Engineer: The target is small ribosomal subunit protein bS6 from the PVC group, possibly a single domain of it.

Target sequence: MNKYEALIIFREDLKDTDWETAVAAVESEIQRLDGSVSSTTRLGKREFARPLQKQLSGHYGLMAFELAGDKVAPLLARLKLDERVFRVQVVTAPPVPSAPLAPKQEMAKVEEEEEEDDGVSE

Starting minibinder: SEFARRLRNFLEIGDMVNKLQGREIMYAAYLSPDSPALQRLEAFLEELKARYEEIERAGPEREENLPSEAEYRSLMERHEAVLREAEEEIARRQ

The two are predicted to dock like this:
Amino acid sequence: MNKYEALIIFREDLKDTDWETAVAAVESEIQRLDGSVSSTTRLGKREFARPLQKQLSGHYGLMAFELAGDKVAPLLARLKLDERVFRVQVVTAPPVPSAPLAPKQEMAKVEEEEEEDDGVSE
Amino acid sequence: SEFARRLRNFLEIGDMVNKLQGREIMYAAYLSPDSPALQRLEAFLEELKARYEEIERAGPEREENLPSEAEYRSLMERHEAVLREAEEEIARRQ
């Protein structure tokens, strides 16, 4: 079992009400391959630097998970079949504590600006 | 041919921008916002993105607007360096 992080980009026209279902489908595929998901973070809609198939943006999610190394290629192949999933970038997680640190700036209270990232200014 | 090679390099720069953006997002979970490594990665991402957009506006179908081999290699080296610096800082925090 290795630790991975996946940046999962859902297609631009995915409705906010469908996001949770799309994430659950990805998590189910990891579980089907005997992996386990440690965390899932919703990062919101972001523009691509390079337009892909006439799409200019996508809905980004960051998923930390454990999976056997020989199951990564099958996982990516299965995710390509999900029409909601536009792109997946999987990397080996850095050798750090098992969970990302909460921002120490939580004592500084600047963390919720990212929550309302719906394409308003910024 | 020179054109085909330069066009491939341009397309790879586009892919690199998207992948580097993804790496920035991932590393931000482990590094503070004032991390020098993260700031260098962000600065390079902005530079790479601007360069890609410049070529796209100028017209990538013209060989003279495509990145030279030397420029492409320099960008690849800098890309690898910003990733390495970020991962080294993350490993140091362990």
């Amino acid at each position: 079992m290795n630790k991975y992080e996946a940046l999962i980009i859902f297609r631009e026209d995915l409705k906010d009400t469908d996001w949770e279902t799309a994430v659950a489908a990805v998590e189910s595929e990891i579980q089907r391959l005997d992996g386990s998901v440690s965390s899932t973070t919703r990062l919101g809609k972001r523009e691509f630097a390079r337009p892909l198939q006439k799409q200019l943006s996508g809905h980004y999610g960051l998923m930390a998970f454990e999976l056997a190394g020989d199951k990564v290629a099958p996982l990516l192949a299965r995710l390509k079949l999900d029409e909601r999933v536009f792109r997946v970038q999987v990397v080996t997680a850095p050798p750090v504590p098992s969970a990302p640190l909460a921002p120490k700036q939580e004592m500084a209270k600047v963390e919720e600006e990212e929550e309302e990232d719906d394409g308003v200014s910024e | 041919s020179e054109f085909a090679r330069r066009l491939r390099n341009f397309l790879e720069i586009g892919d690199m921008v998207n992948k580097l953006q993804g790496r920035e997002i991932m590393y931000a979970a482990y590094l503070s916002p004032d991390s020098p490594a993260l700031q260098r990665l962000e600065a390079f991402l902005e530079e790479l993105k601007a360069r890609y957009e410049e070529i796209e506006r100028a017209g990538p179908e013209r060989e003279e607007n495509l990145p030279s081999e030397a420029e492409y290699r320099s960008l690849m080296e800098r890309h690898e360096a910003v990733l390495r610096e970020a991962e080294e800082e993350i490993a140091r925090r362990q």

Analyst: Every structure here, and every gain, loss or lack of change, is a computational estimate rather than a measurement.

Engineer: What does L11E, in the binder's first helix, do?

Analyst: It outperforms the starting design by a wide margin in silico and becomes the template, the design that further mutations build on. Neither Leu11 nor Glu11 holds a steady contact with the target, so the contacts don't explain the gain. A charged side chain may simply suit this spot better than a hydrophobic one.

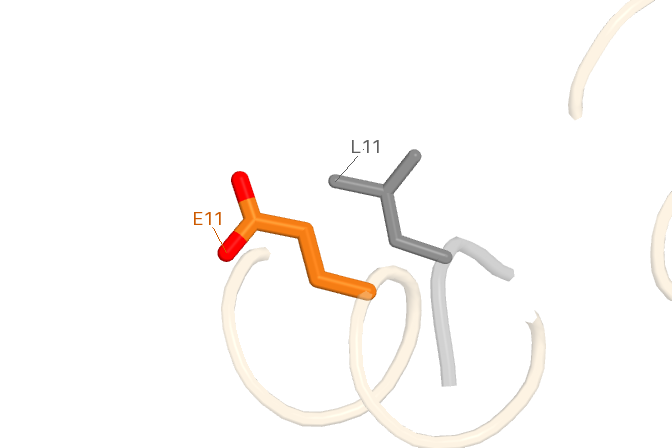
L11E is shown with the old side chain gray and the new one orange; target residues, blue in close-ups, are too distant to appear here. Only one of the repeated predictions is pictured each time, with dashes for its possible hydrogen bonds; a bond that most other predictions lack is treated as absent in the text.

Engineer: With Glu11 in place, what about Q21E in the same helix?

Analyst: That candidate underperforms in silico. The binder's Gln21 hydrogen-bonds to the backbone of target Glu47 and Ala49 while resting against Phe48 and Ala49. Glu21 keeps all of this except the bond to Glu47. An amide can donate a hydrogen bond and a carboxylate cannot, which probably accounts for the loss.

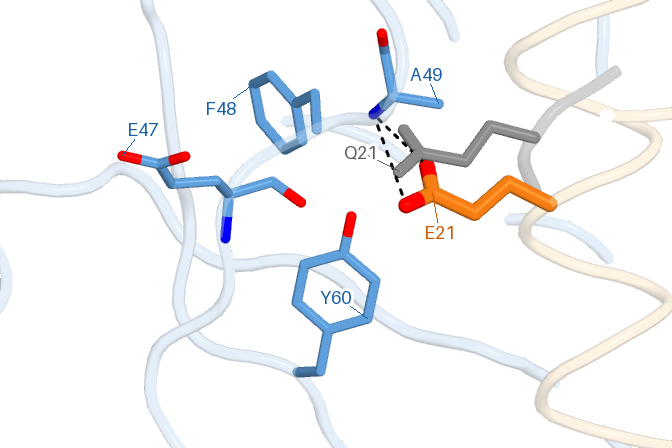
Q21E is shown with target Glu47, Phe48, Ala49 and Tyr60.

Engineer: How do D15F and R23Y, both in helix 1, fare together?

Analyst: They underperform badly in silico. In the template, Asp15 forms a salt bridge with target Arg50, while Arg23 pairs with target Glu111 and lies against Val91. The candidate has no reliable predicted placement. Aromatic rings cannot replace those charge pairs, a plausible cause, though either mutation could be responsible.

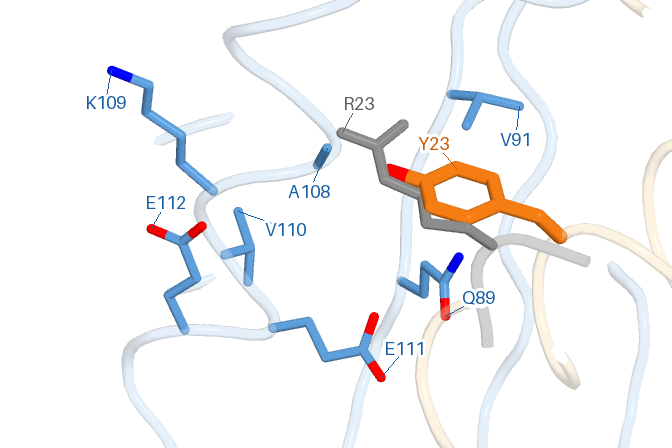
R23Y is shown near target Gln89, Val91 and Glu111.

Engineer: And G14Q with A28G, also in helix 1?

Analyst: In silico, this pair falls far below the template. The backbone of binder Gly14 hydrogen-bonds to target Arg50, whereas binder Ala28 has no lasting partner. With both changed, the binding mode is uncertain. Glutamine might crowd the approach to Arg50, and glycine at 28 might loosen the helix.

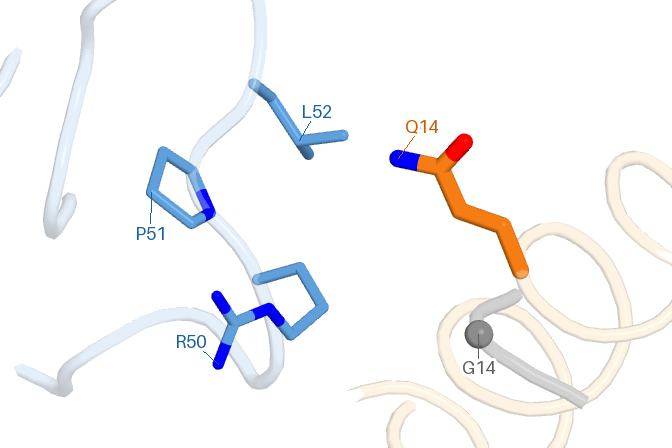
G14Q is shown beside target Arg50, Pro51 and Leu52.

Engineer: What happens with Q21R plus A91K in helix 3?

Analyst: The candidate underperforms sharply in silico. Arg21 still touches target Ala49, but loses glutamine's hydrogen bonds and its contact with Phe48. Lys91 grazes target Pro95, where alanine had no steady contact. Elsewhere, binder Asn18 gains a bond to the Ala49 backbone and binder Gln94 meets Pro95, while binder Met26 leaves target Gln89. Both replacements for Gln21 lose the Glu47 bond, suggesting that the amide matters, although Q21R isn't isolated here.

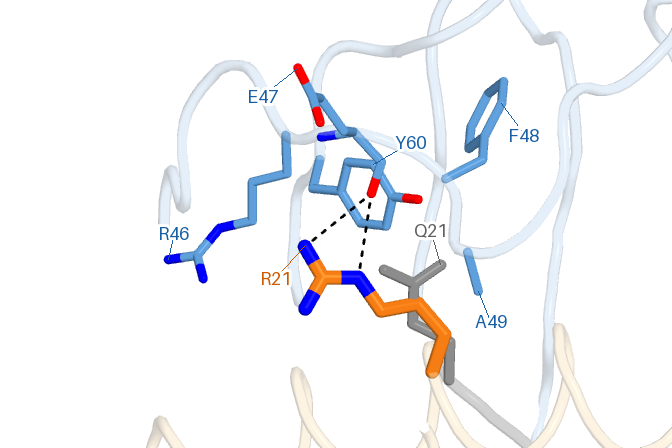
Q21R is shown with target Arg46 through Ala49 and Tyr60.

Engineer: What about G14V alone?

Analyst: It underperforms heavily in silico. No trustworthy complex emerges in place of the one where Gly14 bonds to target Arg50. Here position 14 is solely responsible. My inference is that this close approach leaves little room for a side chain, which also fits the glutamine candidate.

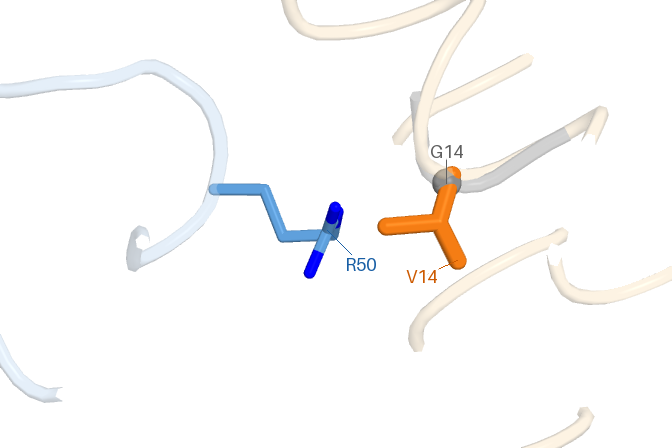
G14V is laid onto the template's pose beside target Arg50.

Engineer: Suppose K49H in helix 2 is combined with L83F in helix 3.

Analyst: That greatly underperforms the template in silico. Binder Lys49 leans on target Ala49, and His49 hydrogen-bonds to that residue's backbone instead. Phe83 loses leucine's faint contact with target Glu111. Binder Met26 gains target Glu5, but binder Val17 comes off target Ala49. The new hydrogen bond may not repay the lost packing, though the mutations can't be judged separately.

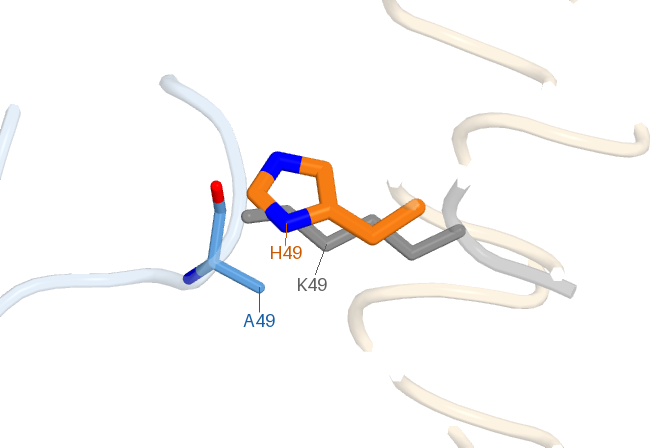
K49H is shown next to target Ala49.

Engineer: How about K19H and I25D in helix 1, with Y52W in helix 2?

Analyst: Together they underperform severely in silico. The template's Lys19 makes a backbone hydrogen bond with target Gln89 and lies along Glu113 and Glu114. Its Ile25 sits against target Leu7 and Tyr60, and its Tyr52 against target Arg50. The candidate can't be placed with confidence. Putting aspartate on a hydrophobic patch is a likely problem, but remains a guess.

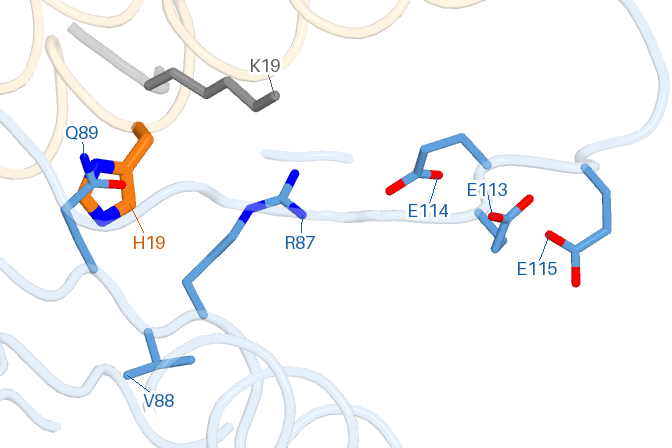
K19H is shown near target Arg87, Gln89, Glu113 and Glu114.

Engineer: And K19Y with A28G?

Analyst: This also underperforms by a large margin in silico. The predicted arrangement is too uncertain to say whether Tyr19 keeps lysine's contacts with target Gln89, Glu113 and Glu114. Losing a positive charge beside those glutamates could hurt, as could a flexible glycine within the helix.

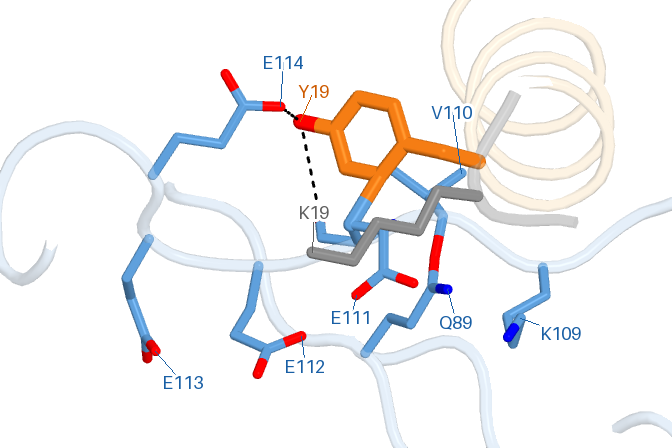
K19Y is shown with target Gln89 and Lys109 through Glu114.

Engineer: What do D15M and M26Y do in helix 1?

Analyst: They leave the candidate far behind the template in silico. Methionine cannot make Asp15's salt bridge to target Arg50. Binder Met26 nestles against Ala6, Leu7, Gln89 and Val91 on the target's strands, where a rigid tyrosine ring may fit less well than a flexible chain. There is no dependable pose to tell these explanations apart.

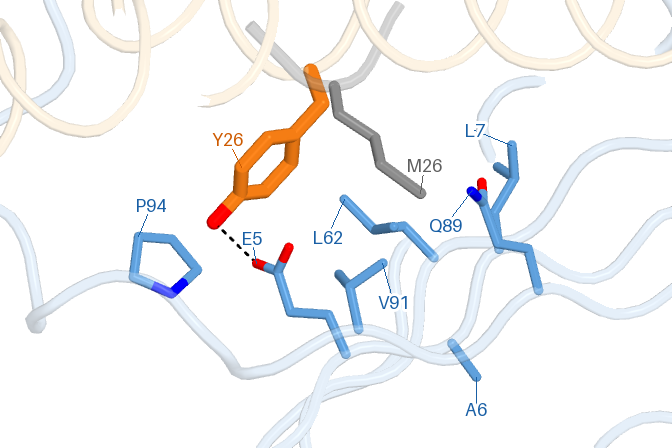
M26Y is shown among target Ala6, Leu7, Leu62, Gln89 and Val91.

Engineer: Consider R23Q and Y30L in helix 1, plus Q94S at the binder's tail.

Analyst: The set underperforms markedly in silico. The template's Arg23 contacts target Val91 and Glu111, and its Gln94 touches target Val96 and Pro97. Its Tyr30 hydrogen-bonds to target Glu5 and spreads across Pro94, Pro100 and Met107. No convincing complex is predicted for the candidate. Each replacement is smaller, so lost reach may contribute.

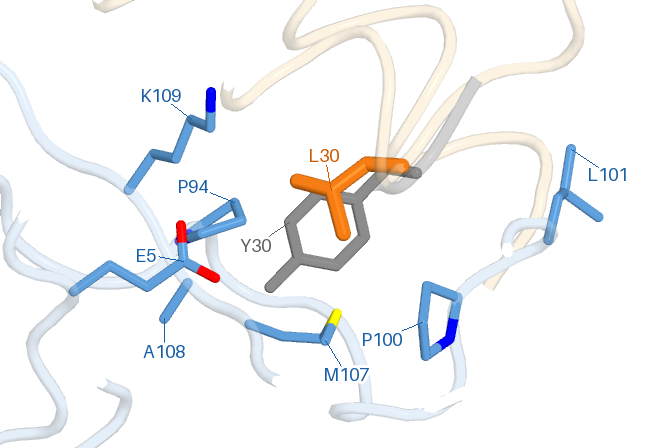
Y30L is laid onto the template's pose near target Glu5, Pro94, Pro100 and Met107.

Engineer: How does the single helix 1 mutation V17Y compare?

Analyst: In silico it underperforms drastically. Binder Val17 rests on target Ala49, and with tyrosine the binder finds no well-defined position. The space probably fits a compact hydrophobic group but not a large ring.

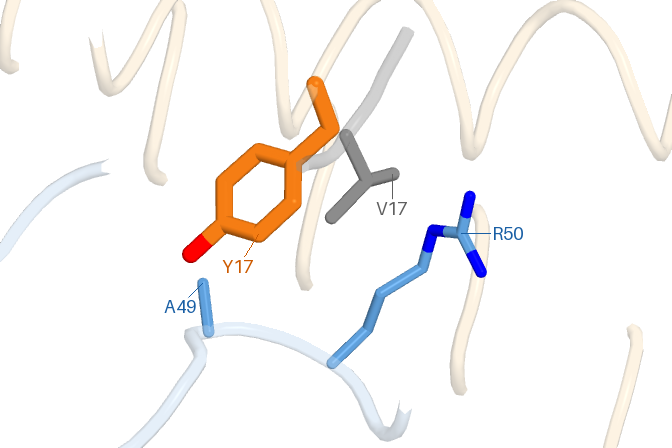
V17Y is shown beside target Ala49 and Arg50.

Engineer: What about K19R, Y30F and L83P?

Analyst: This candidate underperforms in silico. Arg19 retains the backbone bond to target Gln89 but leaves Glu113 and Glu114. Phe30 still touches target Glu5, but lacks the hydroxyl to bond with it and loses tyrosine's other contacts. Pro83 gives up a marginal contact with target Glu111 and may distort helix 3. The binder also moves, taking its Val17 off target Ala49 and its Arg23 off target Val91, so no single cause stands out.

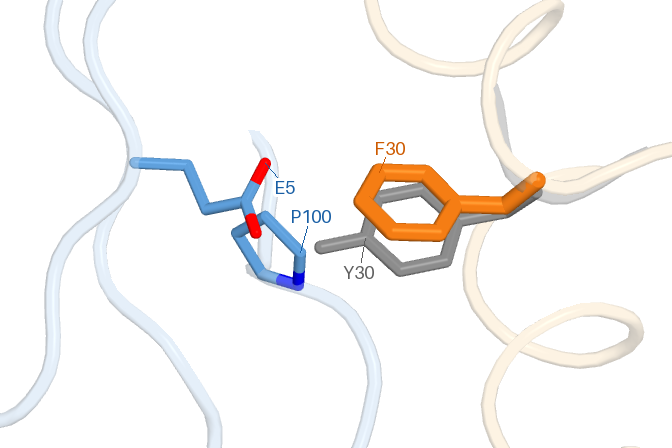
Y30F is shown with target Glu5 and Pro100, with the old binder laid onto the new pose.

Engineer: And R5A with D15E, both in helix 1?

Analyst: The pair outperforms the template in silico, and both mutations are carried forward. Neither Arg5 nor Ala5 has a steady target contact. Asp15 pairs with target Arg50, whereas Glu15, in a shifted pose, bridges to both Arg50 and Arg87, despite approaching the like-charged Glu114. Glutamate's extra length may help, but R5A could contribute too.

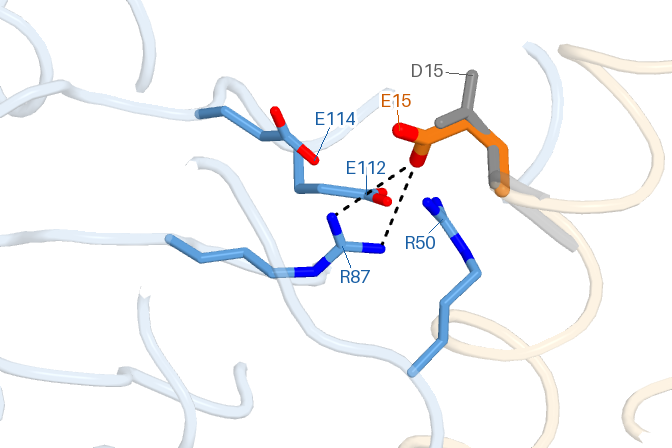
D15E is shown with target Arg50, Arg87, Glu112 and Glu114, with the old binder laid onto the new pose.

Engineer: From that template, what do E15R, K19E and Q94K give?

Analyst: They give a candidate that underperforms in silico. The pose changes, and Arg15 only brushes target Arg50, with glutamate's salt bridges gone. Glu19 keeps the backbone bond to target Gln89. Lys94 settles against target Val96, where glutamine only skimmed Pro95. Repulsion between Arg15 and the target's arginines is a reasonable suspect, though not an isolated one.

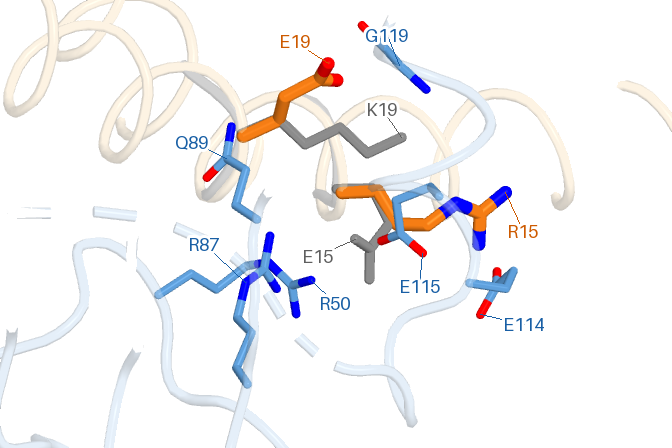
E15R and K19E are shown near target Arg50, Arg87 and Gln89, with the old binder laid onto the new pose.

Engineer: How about N18D in helix 1, Y52W in helix 2 and S68T in a loop?

Analyst: In silico, this combination outperforms the template and replaces it. Binder Asn18 hydrogen-bonds to target Arg50 and touches Leu52. Asp18 keeps Leu52, forms salt bridges with Arg50 and Arg87, and adds a backbone bond to Gln89. Trp52 lies against Arg50 as tyrosine does, and position 68 has no steady contact either way.

As the binder repositions, its Val17 moves from target Ala49 to Arg50, its Arg23 bonds to target Gln89, and its Met26 reaches target Glu5. Binder Glu15 loses its salt bridges, so Asp18 seems to take over that role, though the credit can't be divided. Y52W also appears in the earlier candidate with K19H and I25D, which suggests that tryptophan wasn't the main problem there.

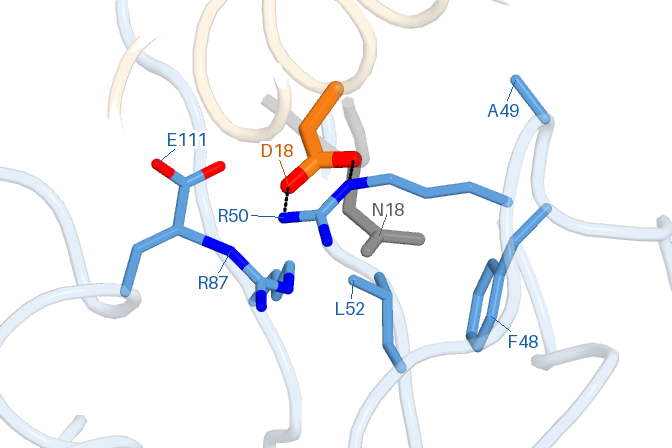
N18D is shown among target Ala49, Arg50, Leu52 and Arg87.

Engineer: What does E15D do in this setting?

Analyst: It underperforms in silico, so Glu15 stays. Glu15 has only a glancing contact with target Arg50, and Asp15 just grazes Arg50 and Arg87. The pose shifts, however. Binder Asp18 gains packing against Arg50, but it and binder Arg23 lose their bonds to target Gln89, and binder Met26 loses target Glu5. Side-chain length here appears to act indirectly, through how the helix sits.

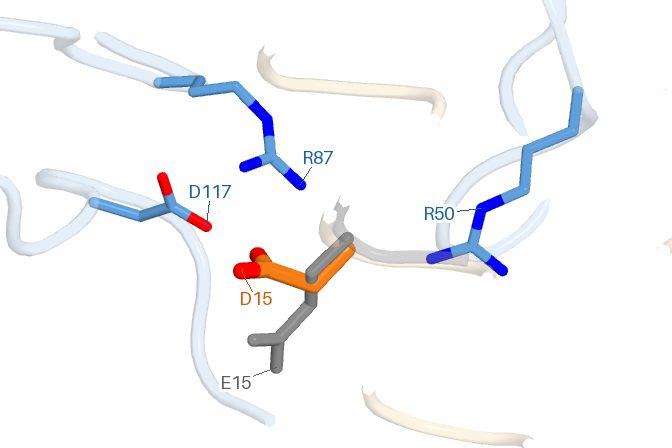
E15D is shown with target Arg50, Arg87 and Asp117, with the old binder laid onto the new pose.

Engineer: Which design comes out best overall?

Analyst: The one carrying R5A, L11E, D15E, N18D, Y52W and S68T. It far outperforms the starting design in silico, and its interface is predicted with confidence.

Final sequence: SEFAARLRNFEEIGEMVDKLQGREIMYAAYLSPDSPALQRLEAFLEELKARWEEIERAGPEREENLPTEAEYRSLMERHEAVLREAEEEIARRQ

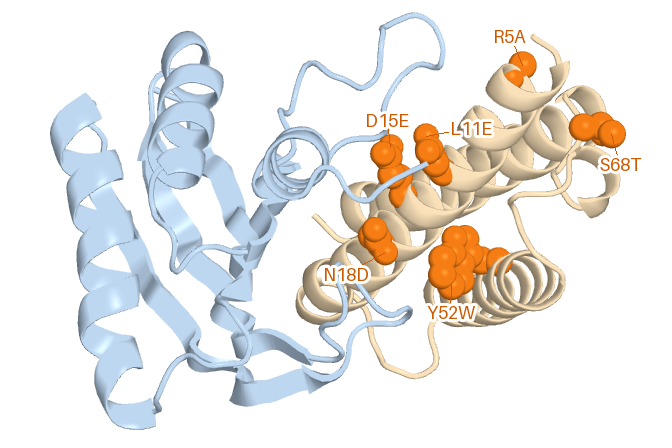
The final complex is shown with the target pale blue, the binder pale orange and the side chains that differ from the start as orange spheres.

Engineer: So what does this target want from a binder?

Analyst: The predictions favor an interface carried mainly by helix 1, with acidic side chains facing target Arg50 and Arg87. Aspartate at binder position 18 makes the salt bridges, and glutamate is preferred to aspartate at 15. Along the target's Glu47 to Arg50 stretch, they favor glycine at binder position 14, compact valine at 17 and glutamine at 21 for bonding to the backbone, supported by Lys49 and an aromatic residue at 52 from helix 2.

On the target's strands, the favored design places hydrophobic Ile25 against target Tyr60, flexible Met26 against target Leu7 and Val91, and long, polar Arg23 by target Gln89. The binder's Tyr27, Tyr30, Glu87, Glu88, Ile90 and Gln94 cover the target's proline-rich loop from Pro94 to Ser98. Glutamate at binder position 11 is strongly favored over leucine, for reasons the contacts don't reveal.

The clearest things to avoid are added bulk at 14 or 17 and a charge at 21. Combined mutations also argue, less firmly, against a positive or hydrophobic residue at 15, a charge at 25, losing the tyrosine at 30, and new glycines or prolines inside the helices.